# Binder substitutions against holo-[acyl-carrier-protein] synthase

The target is holo-[acyl-carrier-protein] synthase from Actinomycetes.

Target sequence: MIIGHGVDIVDIASFAAQLAAPGSRFGDVFTARERAESVRRANPDASFAARWAAKEAAVKAWCQACAPAAPPLAPDQLDWSHLGVITDRWGRPQLSITGDLAAALNSLTDRWGPVRWHLSLSHDGPLALASVVMSADTPPGFRVDNT

Starting minibinder: MSRREARRAARRAARELLRAIRRARSPREAQRALRRMDPRAADDLFGYLNDNDQTEGFWALYRLRFGPPPSEELVREVIETLEEVLR

Structure prediction before any mutation:
Amino acid sequence: MIIGHGVDIVDIASFAAQLAAPGSRFGDVFTARERAESVRRANPDASFAARWAAKEAAVKAWCQACAPAAPPLAPDQLDWSHLGVITDRWGRPQLSITGDLAAALNSLTDRWGPVRWHLSLSHDGPLALASVVMSADTPPGFRVDNT
Amino acid sequence: MSRREARRAARRAARELLRAIRRARSPREAQRALRRMDPRAADDLFGYLNDNDQTEGFWALYRLRFGPPPSEELVREVIETLEEVLR
Repeated sequence: MIIGHGVDIVDIASFAAQLAAPGSRFGDVFTARERAESVRRANPDASFAARWAAKEAAVKAWCQACAPAAPPLAPDQLDWSHLGVITDRWGRPQLSITGDLAAALNSLTDRWGPVRWHLSLSHDGPLALASVVMSADTPPGFRVDNT
Repeated sequence: MSRREARRAARRAARELLRAIRRARSPREAQRALRRMDPRAADDLFGYLNDNDQTEGFWALYRLRFGPPPSEELVREVIETLEEVLR
């Protein structure tokens, strides 16, 4: 069952300018692993922009999954580095959720049971795009215990 | 690669780059020096900064390599980063 969907589009050059601005701490949204992976890509700016789009899309999906309730963390309360975007050995993007955000997901798991994140990234020309789907196997208010 | 080998590779890259930047007559020349650097040596430097929580240095180096025409202040920040690697 799809419980949330988020999409975000990022202008690569505009995002790169935010990262490059004097005194900017905007790069703090990325983990060490995200930095290591992106800096080695053929187009590092596009890689960073796509990961940022993924973080934004994930928050949008989460907000939708919480409806009609407000999400337990407001966007200005998020540590964006706790919403990591990493790749597996085949280059497939995955969300790595830690810290306060992982704790905040408990309200969704109480309602839906275990939730899954599905992430796709793309970039072409000036734009990076991310799509995030949240899904659950169990209907609301019901869980199946497997042993 | 061992931590000792990684440090030696990063220090070698830092010395090479620092010498080139100090000879540069403008911020654009400093940027070109980094962009002409052996990609493997640049990766060693980025990796070392990242692995040693030198995040401000990482982004200063990133901005110099990939960003728009640099300021003199950015070049000074990169110099300080390289000097810290060599300390």

Every structure and change in binding described here is a computed prediction, not an experimental observation.

## The binder's contacts with target Ala32, Arg35 and Val39

Would one anticipate that the binder's Asn50Gln mutant binds less well than the template, meaning the best design so far?

Prediction: Yes, much weaker binding is anticipated. Asn50, in binder helix 3, rests against target Ala32 and hydrogen-bonds to both its backbone and target Arg35. With glutamine, no reliable complex emerges. The amide is retained, but the extra methylene probably carries it past its partners.

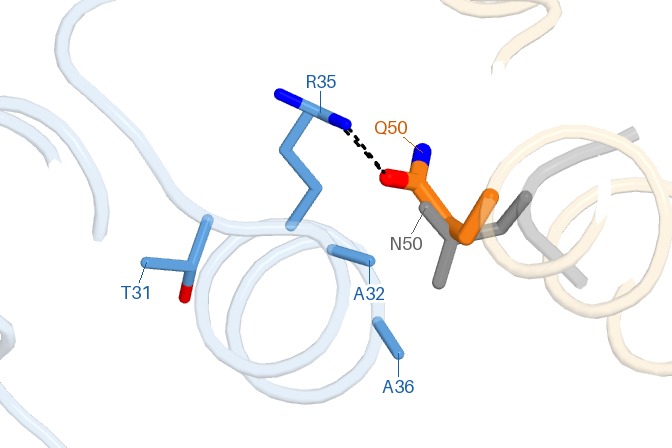
Asn50Gln near target Ala32 and Arg35, with the old side chain gray, the new one orange and target residues blue. These views use one predicted model apiece and draw its polar contacts as dashes; a bond that most other predictions lack is treated as absent in the text.

Would Tyr62Val be preferred over the template for engaging the target?

Prediction: No, the template binds far better. Tyr62, in binder helix 4, packs against target Val39, Pro44 and Phe48 and hydrogen-bonds to target Asp45, including its backbone. Valine has neither the ring nor the hydroxyl, which may be why this mutant finds no dependable placement.

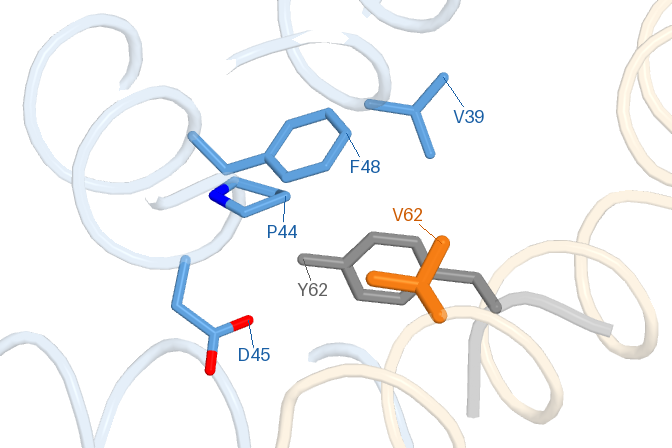
Tyr62Val with target Val39, Pro44, Asp45 and Phe48.

Does the Phe58Leu mutant bind the target more tightly than the template?

Prediction: No, binding is much weaker. Phe58, also in helix 4, lies against target Arg35 and Val39. Leucine leaves the binding mode uncertain, suggesting that hydrophobicity alone is insufficient here and that a broad, flat side chain fits better.

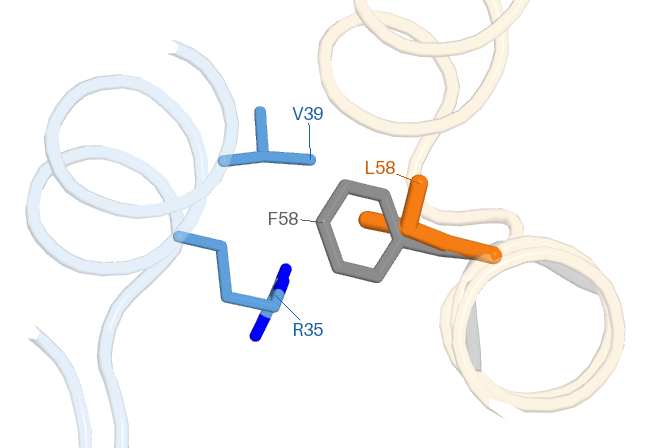
Phe58Leu laid onto the template's pose, beside target Arg35 and Val39.

Would Phe58Trp likely compromise the binder's hold on the target?

Prediction: Unlikely; the hold probably tightens. Tryptophan keeps the contacts with target Arg35 and Val39 and also reaches target Phe48, while binder Phe66 gains contact with target Val39. The larger ring system seems to fill this nonpolar patch more completely. Phe58Trp joins the template.

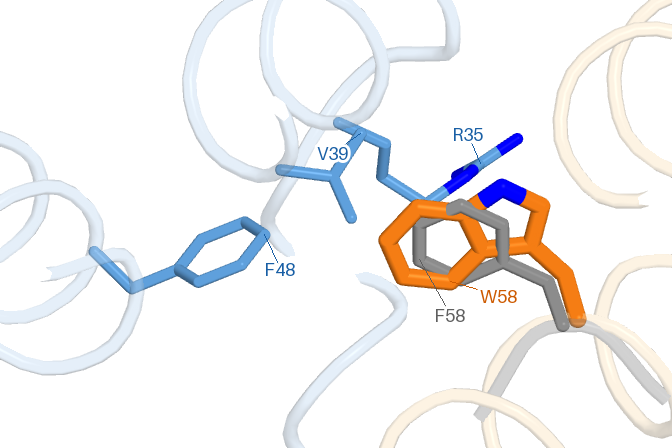
Phe58Trp with target Arg35, Val39 and Phe48.

Does the Phe66Tyr mutant bind the target less well than the template?

Prediction: Yes, less well. Either ring at this helix 4 position packs against target Val39 and Pro44, but in the mutant binder Phe46 loses its contact with target Val39. The added hydroxyl gains no hydrogen bond to the target and may disturb the neighboring packing.

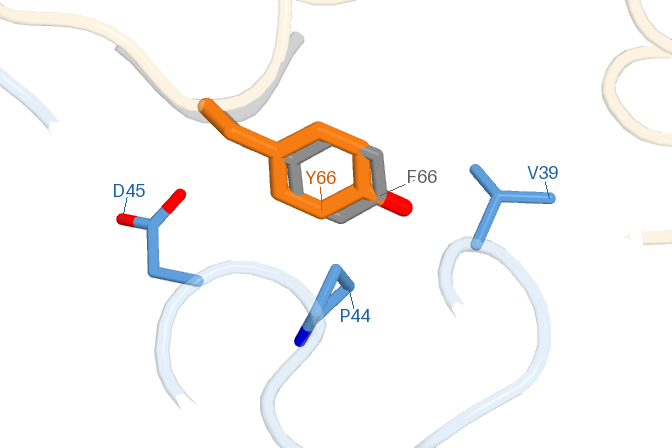
Phe66Tyr with target Val39, Pro44 and Asp45.

## Binder position 50 and the adjoining part of helix 4

Is binding impaired by Asn50Ser?

Prediction: Yes, severely impaired. No credible complex is found. Serine is polar, but its short side chain probably cannot span the target's Ala32 backbone and Arg35 as asparagine does. Both lengthening and shortening this residue have now fared badly.

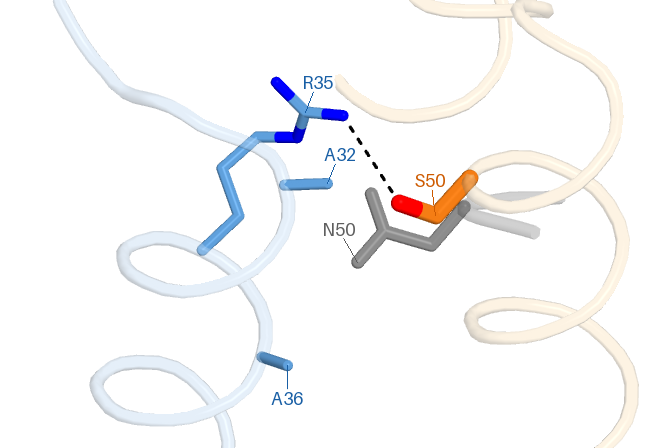
Asn50Ser with target Ala32, Arg35 and Ala36.

Would one expect Asn50Met/Trp58Tyr to bind less well than the template?

Prediction: Yes, far weaker binding is expected. The mutant has no well-defined position on the target. Methionine cannot reproduce the hydrogen bonds of binder Asn50, and tyrosine offers less ring surface than tryptophan to target Arg35, Val39 and Phe48. Either change, or both, could be responsible.

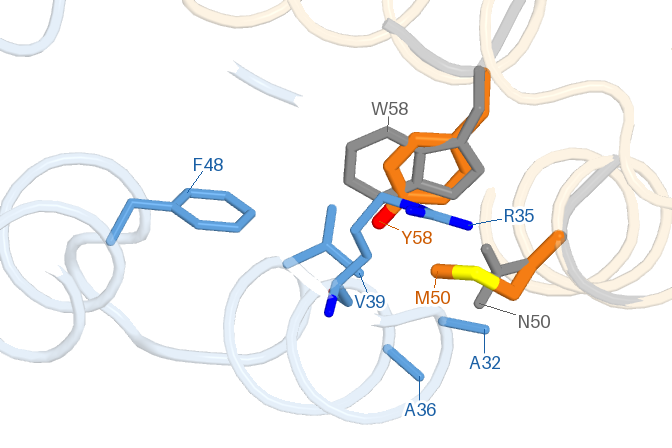
Asn50Met/Trp58Tyr laid onto the template's pose, near target Ala32, Arg35, Val39 and Phe48.

Would Asn50Asp be a better choice than the template for engaging the target?

Prediction: No, the template binds better. Aspartate still sits against target Ala32 and forms a salt bridge with target Arg35, but the hydrogen bond to the Ala32 backbone disappears. Its resemblance to asparagine in size and shape may explain why it costs less than glutamine or serine. However, a carboxylate cannot donate a hydrogen bond, and the charge pairing apparently does not compensate.

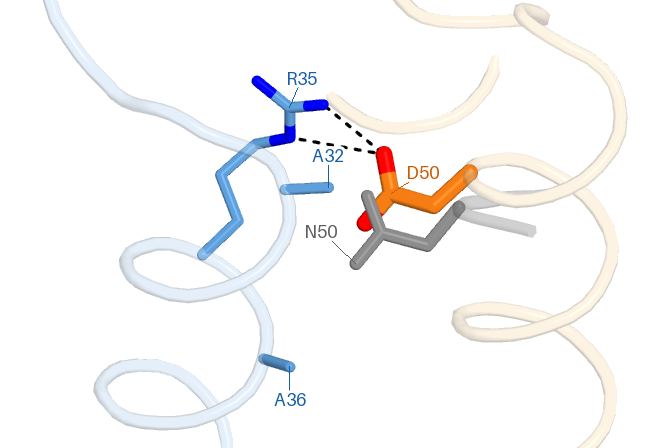
Asn50Asp with target Ala32, Arg35 and Ala36.

Does Thr55Gln give tighter binding than the template?

Prediction: No, binding is far weaker. Thr55, in binder helix 4, only grazes target Asp28 and Arg35, yet with glutamine the complex becomes uncertain. Such faint contacts do not explain so large an effect, although a longer side chain might crowd the interface.

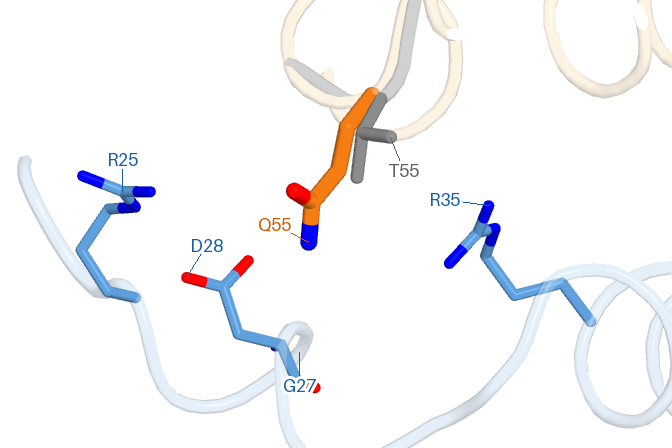
Thr55Gln laid onto the template's pose, near target Asp28 and Arg35.

Is Trp59Tyr likely to compromise the binder's hold?

Prediction: Yes, and probably badly. Trp59, in binder helix 4, nestles among target Leu19, Gly27, Phe30, Arg35 and Phe48. The tyrosine mutant cannot be placed with confidence. A single ring presumably covers too little of this broad site, and it brings a hydroxyl into largely nonpolar surroundings.

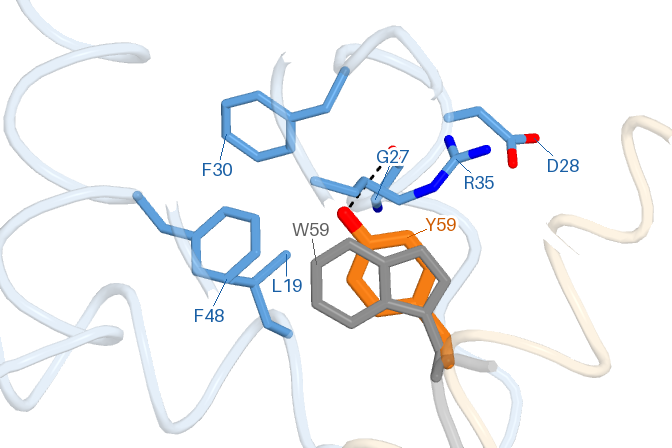
Trp59Tyr with target Leu19, Gly27, Phe30, Arg35 and Phe48.

## The surface around target Val39 and Arg40

Does the Asp43Leu mutant bind less well than the template?

Prediction: No, it binds far better. Asp43, in binder helix 3, has no lasting contact with the target, and leucine merely brushes target Val39 and Arg40. These light contacts hardly account for the size of the gain. Removing a charge beside a nonpolar patch may help, as may leucine's greater tendency to form a helix. Asp43Leu is carried forward alongside Phe58Trp.

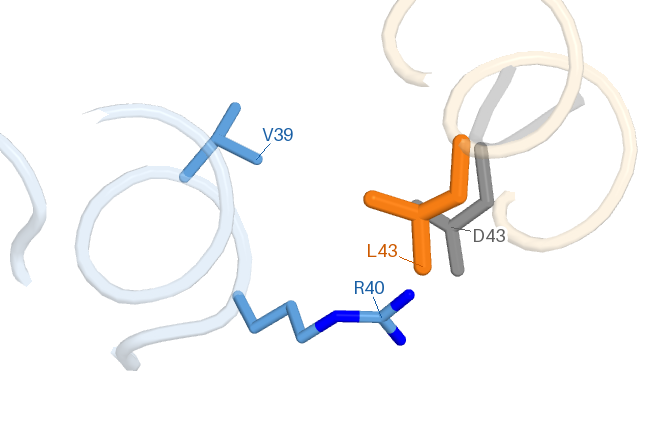
Asp43Leu with target Val39 and Arg40.

Does Leu43His/Tyr62Phe impair binding?

Prediction: Yes, it is greatly impaired. No trustworthy binding mode remains. Histidine puts a more polar group beside target Val39 and Arg40, while phenylalanine keeps the ring at binder position 62 but lacks the hydroxyl for hydrogen bonding to target Asp45. Because the substitutions come together, the loss cannot be assigned to the hydroxyl alone.

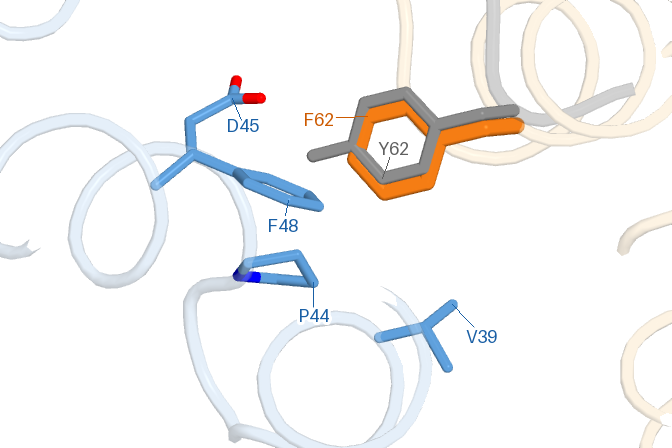
The Tyr62Phe substitution with target Val39, Pro44, Asp45 and Phe48.

## The surface around target Leu19, Ala20 and Ser24

Would one anticipate weaker binding from Arg63Trp than from the template?

Prediction: Yes, much weaker binding is anticipated. Arg63, in binder helix 4, packs against target Ala20 and hydrogen-bonds to the backbones of target Leu19 and Ser24. Tryptophan yields no convincing complex. Its rigid rings probably cannot substitute for a flexible chain tipped with several hydrogen-bond donors.

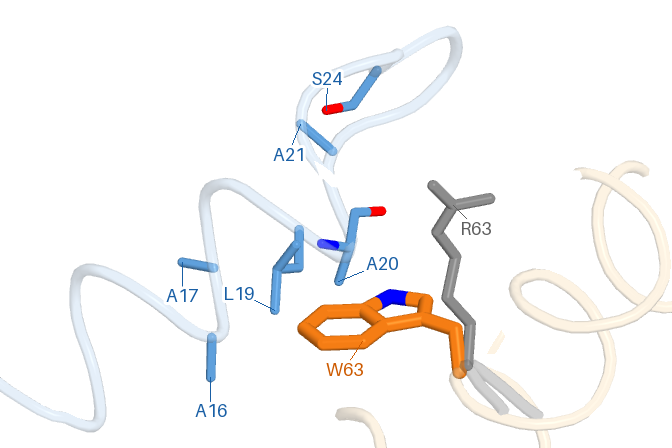
Arg63Trp laid onto the template's pose, near target Leu19, Ala20 and Ser24.

Would Arg63Gln/Phe66Tyr be preferred over the template?

Prediction: No, the template binds much better. The mutant's placement is unreliable. Glutamine is shorter than arginine and uncharged, so it may miss the backbones of target Leu19 and Ser24. Phe66Tyr, beside target Val39 and Pro44, was already unfavorable in an earlier template. The larger loss here suggests that Arg63Gln contributes, though it is not tested alone.

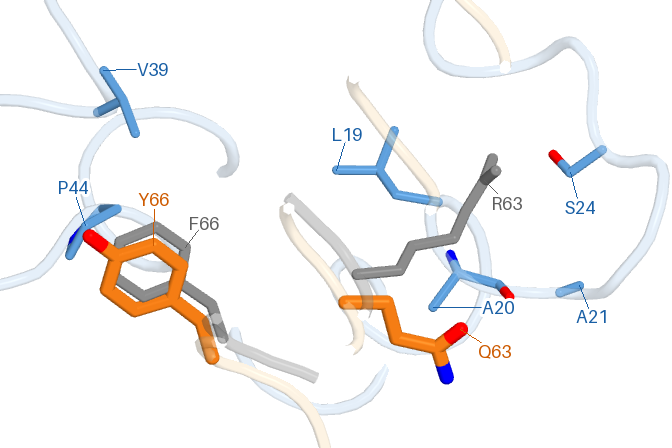
Arg63Gln/Phe66Tyr with target Leu19, Ala20, Ser24, Val39 and Pro44.

Does the Phe46Asn/Arg63Ser mutant bind more tightly than the template?

Prediction: No, binding is much weaker. Again the complex is poorly defined. Asparagine replaces the helix 3 ring that leans on target Val39 with a small polar group, and serine is probably too short to reach arginine's partners, target Leu19 and Ser24. The two effects cannot be separated.

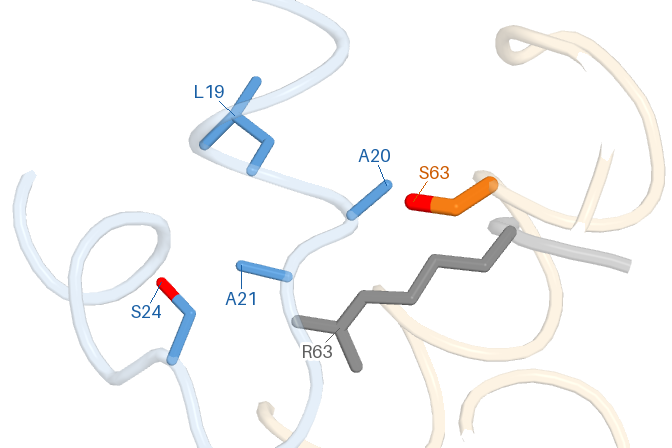
The Arg63Ser substitution with target Leu19, Ala20 and Ser24.

## The binder face opposite target Arg35

Would Thr55Val/Thr81Ala likely compromise the hold on the target?

Prediction: Unlikely; the hold probably tightens. Where Thr55 only skims target Asp28 and Arg35, valine packs against Arg35. Exchanging a hydroxyl for a methyl preserves the compact shape, unlike glutamine, and may suit the nonpolar stretch of the arginine side chain. Position 81, in binder helix 5, makes no persistent target contact with either residue. Valine is thus the more obvious explanation, but neither substitution is isolated. Both enter the template.

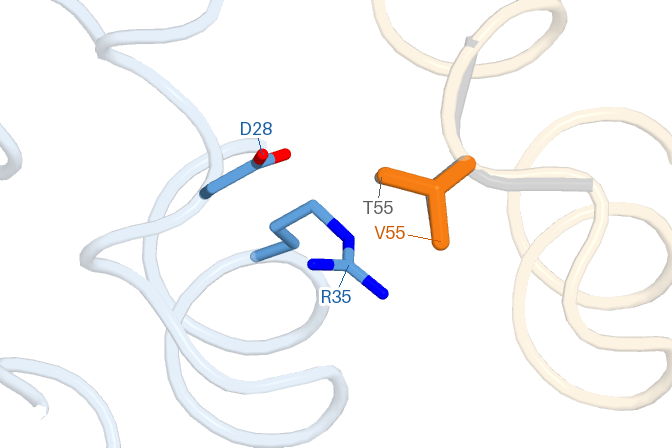
The Thr55Val substitution with target Asp28 and Arg35.

Does the Trp59Ala mutant bind the target less well than the template?

Prediction: Yes, far less well. Alanine removes the rings that contact target Leu19, Gly27, Phe30, Arg35 and Phe48, and no reliable complex is found. Together with Trp59Tyr, this suggests that the site needs the full breadth of tryptophan.

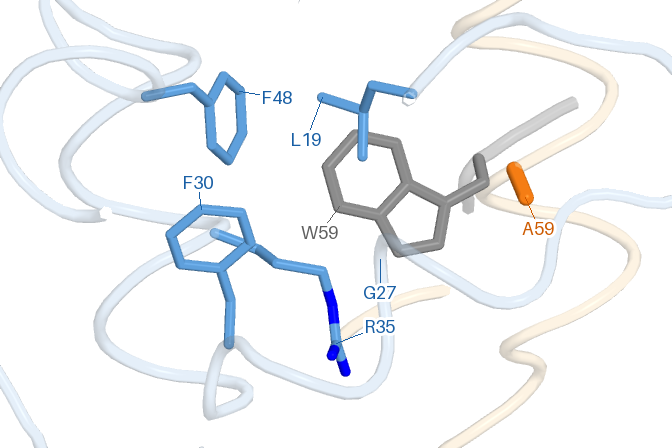
Trp59Ala with target Leu19, Gly27, Phe30, Arg35 and Phe48.

## The whole interface

The best design overall is Asp43Leu/Thr55Val/Phe58Trp/Thr81Ala, which is predicted to bind far better than the starting minibinder.

Final sequence: MSRREARRAARRAARELLRAIRRARSPREAQRALRRMDPRAALDLFGYLNDNDQVEGWWALYRLRFGPPPSEELVREVIEALEEVLR

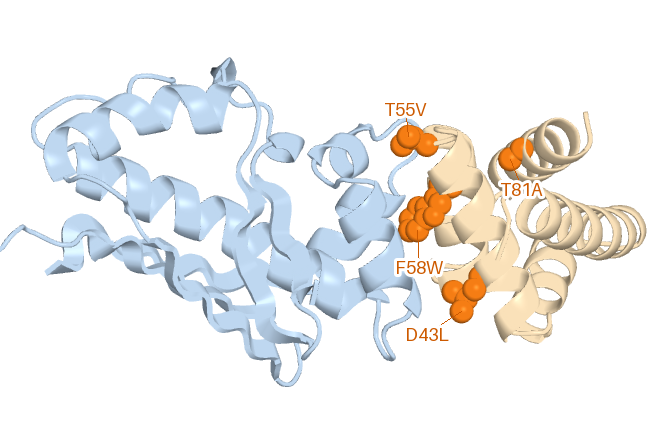
The final complex, with the target pale blue, the binder pale orange and the side chains that differ from the start as orange spheres.

This interface is modelled with confidence. Binder Leu43 now packs against target Arg40, while binder Arg63 retains its contact with target Ala20 and its hydrogen bond to the Leu19 backbone, though not the one to Ser24.

The predictions favor an aromatic face on binder helix 4. Trp59 fills the site lined by target Leu19, Gly27, Phe30, Arg35 and Phe48, and Trp58 covers target Arg35, Val39 and Phe48. Tyr62 combines ring packing with hydrogen bonds to target Asp45, while position 66 prefers phenylalanine to tyrosine against target Val39 and Pro44.

Around these rings, they favor polar groups of the right reach: asparagine at binder position 50 for target Ala32 and Arg35, and arginine at 63 for the target's Leu19 backbone. Leucine is favored over aspartate at 43. Val55 and Phe46 add nonpolar packing against target Arg35 and Val39, respectively, although their individual contributions are untested.

The predictions argue against smaller side chains at binder positions 58, 59 and 62, a longer, shorter or charged replacement for Asn50, glutamine at 55, and a bulky ring at 63.